# Reading a nanobody interface with FliW

The target, flagellar assembly factor FliW: MNTTFQLPEGLLGFEDIQELTLTPVDVPFDATFYELQSSEVGIGFIAVDPFKIESSYKVALDEDTLEKLEVEASEDVIVLSLVTLKKSLDTSTTNLKAPLIFNLRTKKAIQWVHTSTDFSVKHPLKGDA

The starting nanobody (VHH): DVQLVESGGGLVNPGGSLRLSCAASGRTISRRPMGWFRQAPGKEREFVVAIRWGGKTTDAVSLEGRFTISRDNAKNTVYLQINSLRPEDTAVYYCASLRDLTLSRLDGLGAYDYWGQGTLVTVSS

Predicted complex (target, then binder):
């Protein structure tokens, strides 16, 4: 079952996109993937669960983000990072610096940017360990 | 930032129960992910149980549900309830924390930023 989220602030570089529909993708890879589709703009993306890509990955949300998304519990939130596809998933990268944060309960989402330099915009999907 | 102090360790008989406390100071923990880890002599520190800032818990499957985490926001304290104690549970038990509102996998050492000094639990054989 797919789910549509509202992104009132849009995506970086694609500010016209203010809605995305998430659809799980069954991929033979040790990580969970989603297709993100904007029917209004006609653009799609692939995204991945970043916690499966980098085990030390973390997102420390701020109060402004919680208020915008109306988050009440961590259980309502999923985090996805956009994938840049190469010839194969093994050589593809994901943007860990600016993940998307979705509230499953309120159907709101935002692109959130790390302030630290710890996470790369081109993190390999197949990490070195 | 937050300081964590574990207490309640000691010598216990096999089959017994024990409750460890992790008192936090400097910051409130009501919206922090918190975890318990342990390190037996000569072994690496391992995950025991954690609680998300929303209250959902997860535990190490190999421990067969014998370990339960709880949080008392009024006392700014996290507890570890250990039931059906076995000699192999002998270890130093550590409390760990993340910053407020952090999303991460909680079963890995590398996610946690703040650690207590530990409290020793010895299960007689």
């Amino acid at each position: 079952m797919n789910t549509t989220f509202q992104l009132p602030e849009g995506l970086l570089g694609f500010e016209d996109i203010q809605e995305l529909t998430l659809t799980p993708v069954d991929v033979p890879f040790d990580a969970t993937f989603y297709e993100l589709q904007s029917s209004e703009v006609g653009i799609g993306f692939i995204a991945v669960d970043p916690f499966k890509i980098e085990s030390s990955y973390k997102v420390a949300l701020d109060e402004d983000t919680l208020e915008k998304l109306e988050v009440e519990a961590s259980e309502d939130v999923i985090v996805l990072s956009l994938v840049t596809l190469k010839k194969s998933l093994d050589t593809s990268t994901t943007n860990l610096k600016a993940p998307l944060i979705f509230n499953l309960r309120t159907k709101k989402a935002i692109q959130w940017v790390h302030t630290s330099t710890d996470f790369s915009v081109k993190h390999p999907l197949k990490g070195d360990a | 930032d937050v300081q964590l102090v574990e207490s309640g360790g000691g010598l216990v008989n096999p089959g017994g129960s024990l409750r460890l406390s992790c008192a936090a100071s400097g910051r409130t923990i009501s919206r922090r992910p918190m975890g318990w880890f342990r390190q037996a002599p000569g072994k690496e520190r391992e995950f025991v149980v954690a609680i998300r800032w929303g209250g959902k818990t997860t535990d190490a499957v190999s421990l067969e549900g014998r370990f339960t985490i709880s949080r008392d926001n009024a006392k700014n304290t996290v507890y570890l309830q250990i039931n059906s104690l076995r000699p192999e549970d002998t270890a130093v038990y550590y409390c760990a924390s993340l910053r407020d509102l952090t999303l991460s996998r909680l079963d890995g050492l590398g996610a946690y930023d703040y650690w207590g000094q530990g409290t020793l639990v010895t299960v007689s054989s």

The site spanned FliW residues 51 to 77 and consisted largely of loops. The nanobody's CDR3 made backbone hydrogen bonds with FliW K58, V59 and L61, while CDR2 lay against V71 and A73 to E75, and CDR1 reached E63. Numbering is sequential along each chain and follows no antibody scheme.

All structures were computed, as was every verdict on whether a swap strengthened, weakened or maintained binding; nothing was measured. Each design was compared with the parent sequence, meaning the best one found up to that point.

## Around FliW K58 and E63

The first design carried T102→V, at a CDR3 threonine that rested against FliW K58. Predicted binding was unchanged, and the parent sequence was kept. Valine touched both K58 and A60 of the target. The two side chains have similar shapes, so the threonine hydroxyl probably contributed little.

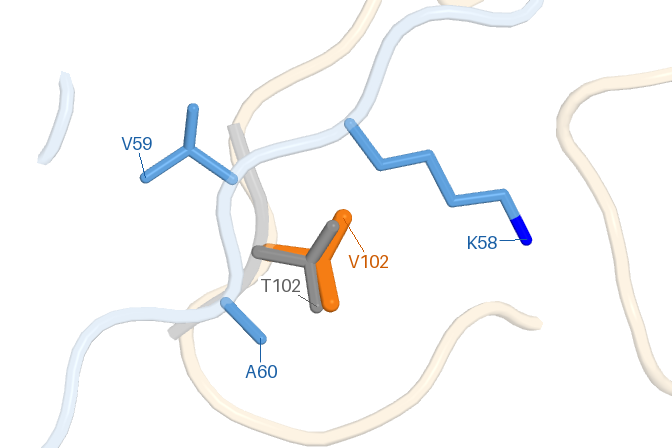
T102→V beside FliW K58, V59 and A60, with the old side chain in gray, the new one in orange and target residues in blue. Each close-up shows one of several predicted models, with close polar atoms joined by dashes; only those that persist from model to model count as bonds in the text.

The next design combined R31→I in CDR1 with G110→N in CDR3. The arginine had formed a salt bridge with FliW E63, and the glycine had only grazed S56. Predicted binding was far weaker. The nanobody could not be placed reliably, so its new contacts were unknown. Losing the charge pair was a plausible cause, but the two swaps could not be separated.

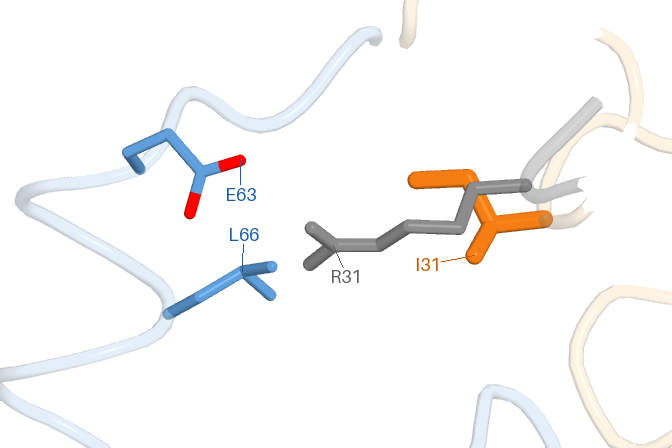
R31→I near FliW E63 and L66, with the variant laid onto the parent's pose.

R31→K was then paired with R52→L, changing both the partner of FliW E63 and a CDR2 arginine that lightly touched S74. Together they were predicted to impair binding severely. Nanobody L52 lay against target E75, while K31 found no stable partner. Lysine keeps the charge but is shorter than arginine and may have reached E63 poorly; a leucine beside an acidic side chain may also have been costly.

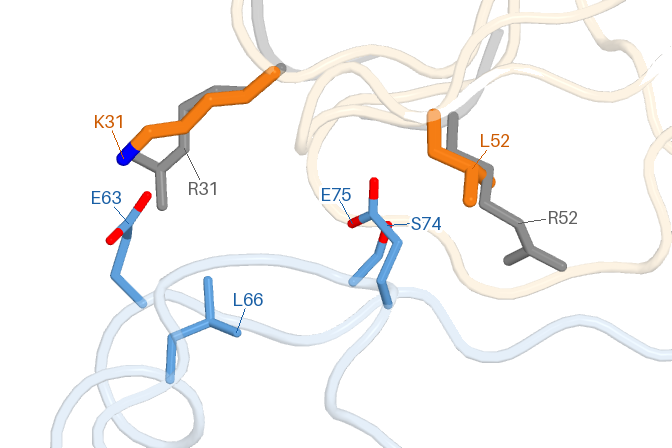
R52→L and R31→K with FliW E63, L66, S74 and E75.

In CDR3, S104→G and D113→E altered two neighbours of FliW K58: the serine had packed against it, and the aspartate had paired with its charge. The combination was predicted to be neutral and was not carried forward. E113 kept the salt bridge, and G104 brushed target F51, Y57 and K58. Either acid apparently could reach the flexible lysine, and the serine side chain seemed dispensable.

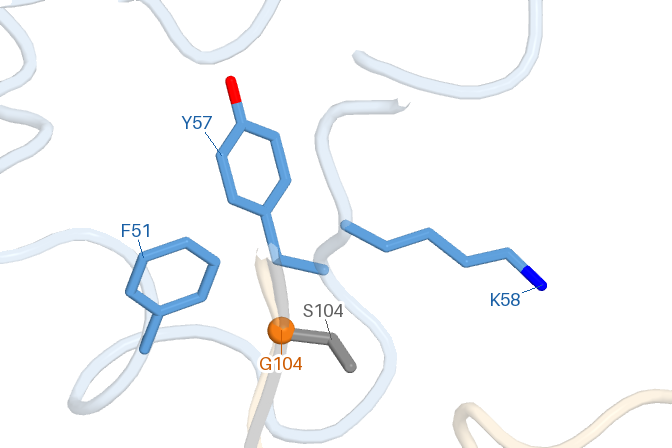
S104→G beside FliW F51, Y57 and K58.

R31→S, made alone, replaced the arginine that bridged to FliW E63. Predicted binding was reduced. Serine made no lasting contact, and two interactions disappeared elsewhere: the backbone hydrogen bond from nanobody K56 to target E75, and the packing of nanobody L101 against target L61. In this parent sequence, the arginine may have helped to steady the whole pose.

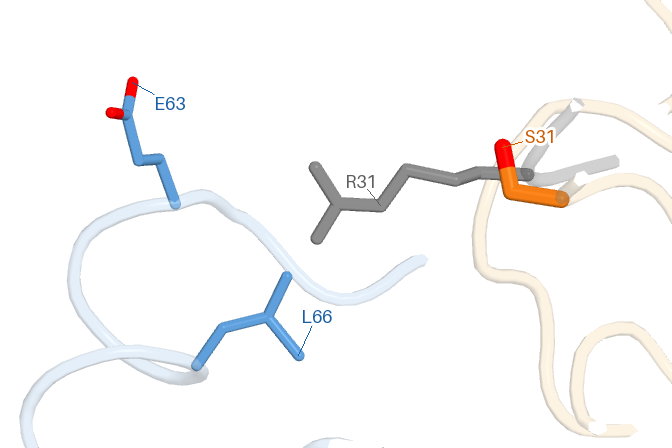
R31→S near FliW E63 and L66.

## CDR3 and the surface around FliW L61

Another design joined R52→H to L103→W. R52 had been at the margin of FliW S74, whereas L103 had bonded backbone to backbone with V59 and nestled against L61, S74 and V77. The pair was predicted to improve binding, and this design became the parent sequence.

H52 still hardly met the target. W103 kept the leucine's contacts, extended to FliW L66 and V71, and hydrogen-bonded to the backbone of S74, although nanobody L101 lost its packing against target L61. The large indole, with its hydrogen-bond donor, probably suited this mostly nonpolar patch, but a contribution from R52→H could not be excluded.

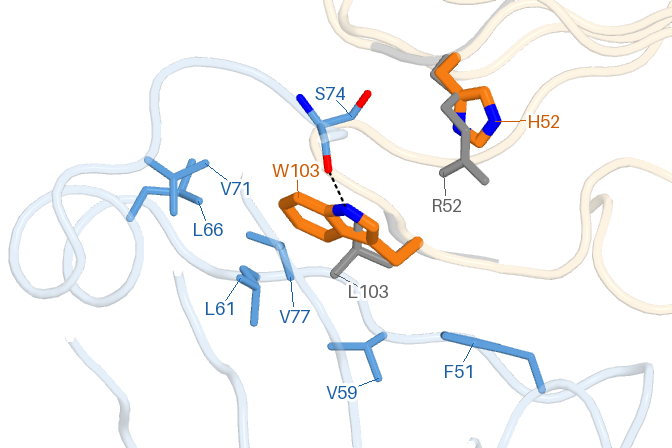
L103→W and R52→H among FliW residues including V59, L61, L66, V71, S74 and V77.

L101→G removed a CDR3 side chain that leaned on FliW L66, at a position whose backbone paired with that of L61. This swap was predicted to be deleterious. Glycine preserved the backbone hydrogen bond but gave up the L66 contact. Less nonpolar burial and a more flexible loop were both likely explanations.

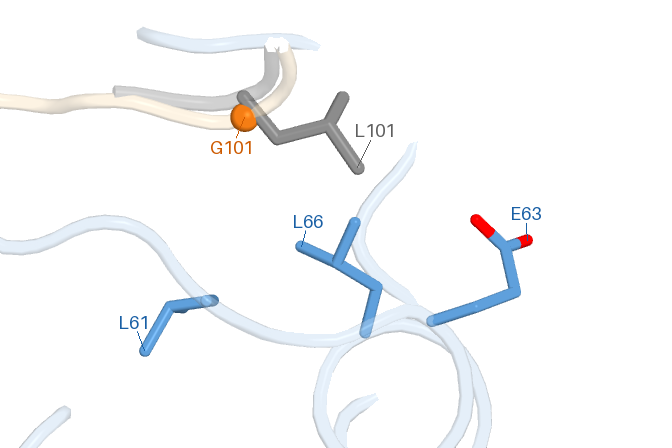
L101→G beside FliW L61, E63 and L66.

W103→E put an acid in place of the tryptophan that lay across FliW L61, L66, V71, S74 and V77. Predicted binding was sharply reduced, and no dependable model of the complex emerged. Glutamate would cover less of this patch, and burying its charge among hydrophobic residues would presumably be expensive.

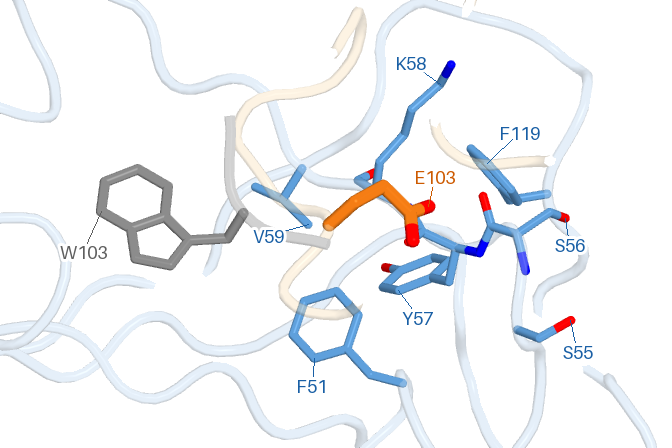
W103→E, with the variant laid onto the parent's pose, shown with FliW F51, S55 to V59 and F119.

R105→M and D113→N together removed two charges from CDR3. The arginine had skimmed FliW F51, S55 and Y57, and the aspartate had formed the salt bridge with K58. This design was predicted to impair binding greatly, and its position on the target was uncertain. Asparagine cannot form that salt bridge, which made it a reasonable suspect, though neither swap was tested alone.

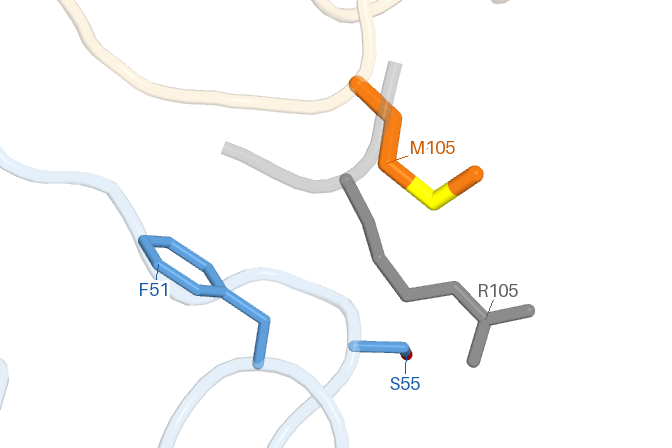
R105→M near FliW F51 and S55.

T102→V returned in company with S104→D, both at positions that had rested against FliW K58. Predicted binding was much weaker, with no trustworthy pose to inspect. Valine had been neutral in the earlier parent sequence, so suspicion fell mainly on the aspartate. A nearby lysine does not guarantee a salt bridge, and a carboxylate here may have lost water without gaining a well-placed partner.

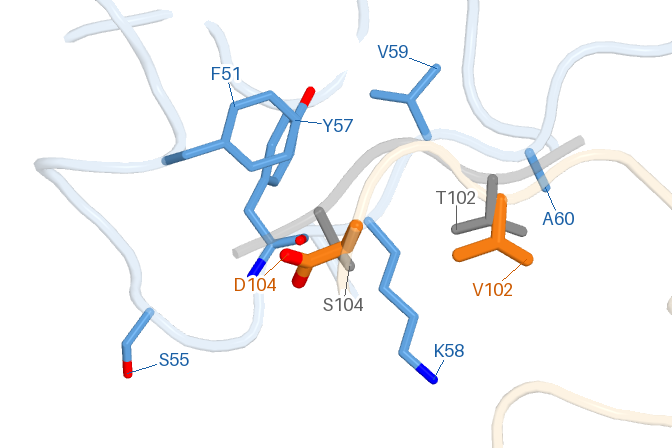
T102→V and S104→D with FliW F51, S55 and Y57 to A60.

L101→Y introduced an aromatic ring where leucine had touched FliW L66 and shared a backbone hydrogen bond with L61. Predicted binding was stronger, and the tyrosine joined H52 and W103 in the parent sequence. Y101 had the same partners as the leucine, while the salt bridge from nanobody R31 to target E63 disappeared, so that bridge was evidently not essential in every setting. The ring may have covered L66 more fully, but the contacts alone did not explain the gain.

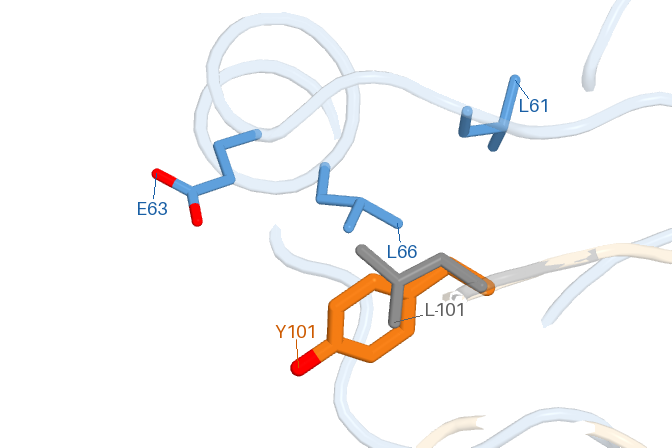
L101→Y beside FliW L61, E63 and L66.

## CDR2 and FliW V71 to E75

H52→T and G54→D changed two CDR2 residues facing FliW S74. The histidine had by now come to pack against that serine and hydrogen-bond with it, while the glycine scarcely reached it. Predicted binding was improved, and both swaps entered the parent sequence.

T52 made only faint contact, but D54 settled against FliW A73 and S74 and hydrogen-bonded to both the backbone and side chain of S74. Nanobody K56 also exchanged simple packing against target E75 for a salt bridge. These polar interactions probably outweighed those lost with the histidine, although the credit belonged to the pair of swaps.

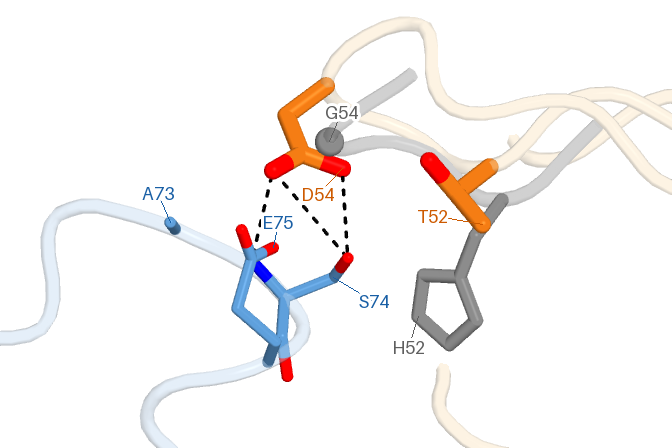
G54→D and H52→T beside FliW A73, S74 and E75.

W53→Y exchanged one aromatic residue for another, where tryptophan had spread over FliW V71, A73 and S74. The swap was predicted to be strongly deleterious. Tyrosine retained only the S74 contact, and renewed packing of nanobody T102 against target K58 did not compensate. The single ring was probably too narrow to cover the nonpolar side chains of V71 and A73.

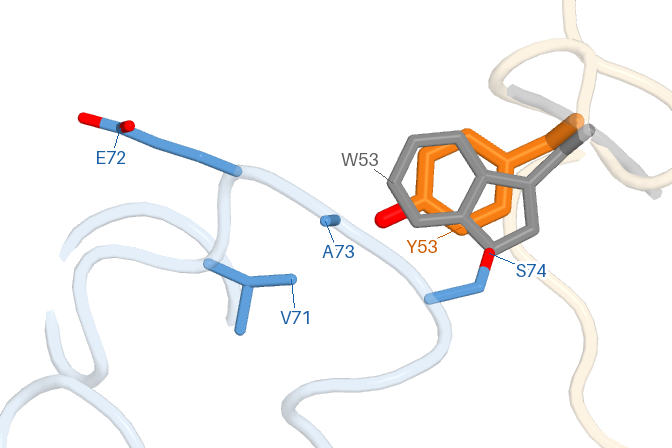
W53→Y with FliW V71, E72, A73 and S74.

## Beside FliW S56, A60 and S74

G110→L added a side chain where CDR3 had just grazed FliW S56. Predicted binding stayed about the same, so glycine was retained. Leucine did pack against S56, but a small polar residue presumably offered it little hydrophobic surface to bury.

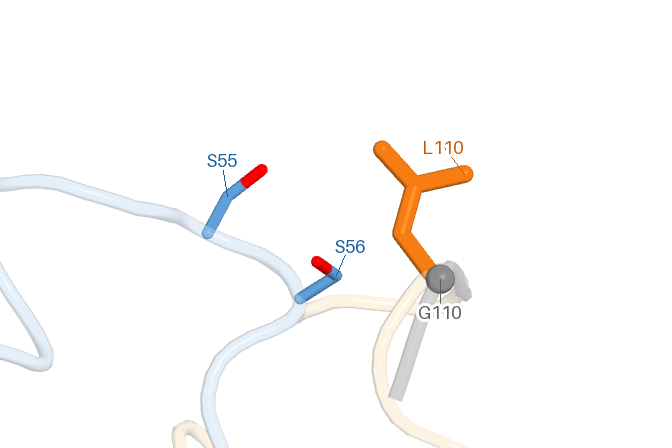
G110→L beside FliW S55 and S56.

D100→E lengthened a CDR3 acid that had made glancing contact with FliW A60 and L61. The swap was predicted to be neutral and was not adopted. Glutamate was just as loosely associated with those residues, suggesting that neither acid did much at the interface.

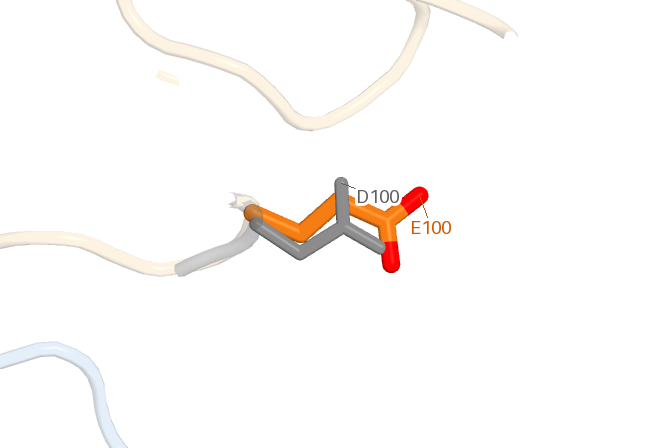
D100→E, with no FliW residue close enough to be drawn.

D54→S replaced the CDR2 aspartate that had lain against FliW A73 and hydrogen-bonded with S74. Predicted binding was essentially unchanged, and the parent sequence stood. Serine kept the A73 contact and the bond to the S74 backbone, and added a hydrogen bond to E75. Nanobody K56 lost its salt bridge, but T52 and W53 gained packing against target S74 and E72 respectively, and W103 gained a hydrogen bond to S74. These shifts apparently balanced, implying that position 54 did not require a charge.

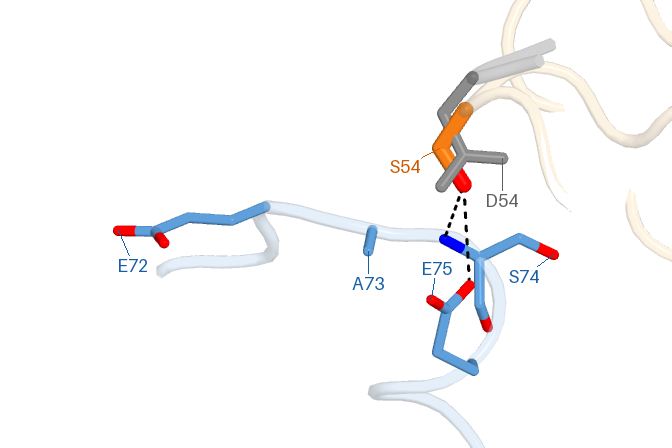
D54→S with FliW E72, A73, S74 and E75.

## The whole interface

The best design carried R52→T, G54→D, L101→Y and L103→W relative to the start. Its predicted binding was far stronger than that of the starting nanobody, and its interface was modelled with confidence.

Its sequence: DVQLVESGGGLVNPGGSLRLSCAASGRTISRRPMGWFRQAPGKEREFVVAITWDGKTTDAVSLEGRFTISRDNAKNTVYLQINSLRPEDTAVYYCASLRDYTWSRLDGLGAYDYWGQGTLVTVSS

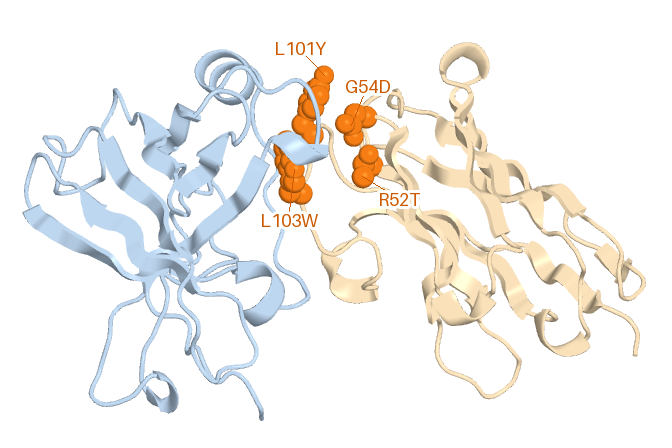
The final complex, with FliW in pale blue, the nanobody in pale orange and the side chains that differ from the start as orange spheres.

The predictions favored large aromatic side chains on FliW's nonpolar surface: nanobody W103 over target L61, L66, V71 and V77, Y101 against L66, and W53 across V71 and A73. Beneath them, the CDR3 backbone paired with FliW V59 and L61. Around this core, the favored designs placed a small hydrogen-bonding residue, aspartate or serine, at nanobody position 54 alongside T52, and an acid at 113 facing target K58. Nanobody positions 100, 102 and 110 each tolerated a swap without predicted gain.

The predictions argued against shrinking the side chains at nanobody positions 53 and 101, placing an acid at 103, or removing R31 while it still bridged to FliW E63. Less certainly, because the swaps came in pairs, they also disfavored an acid at 104 and the joint loss of charge at 105 and 113.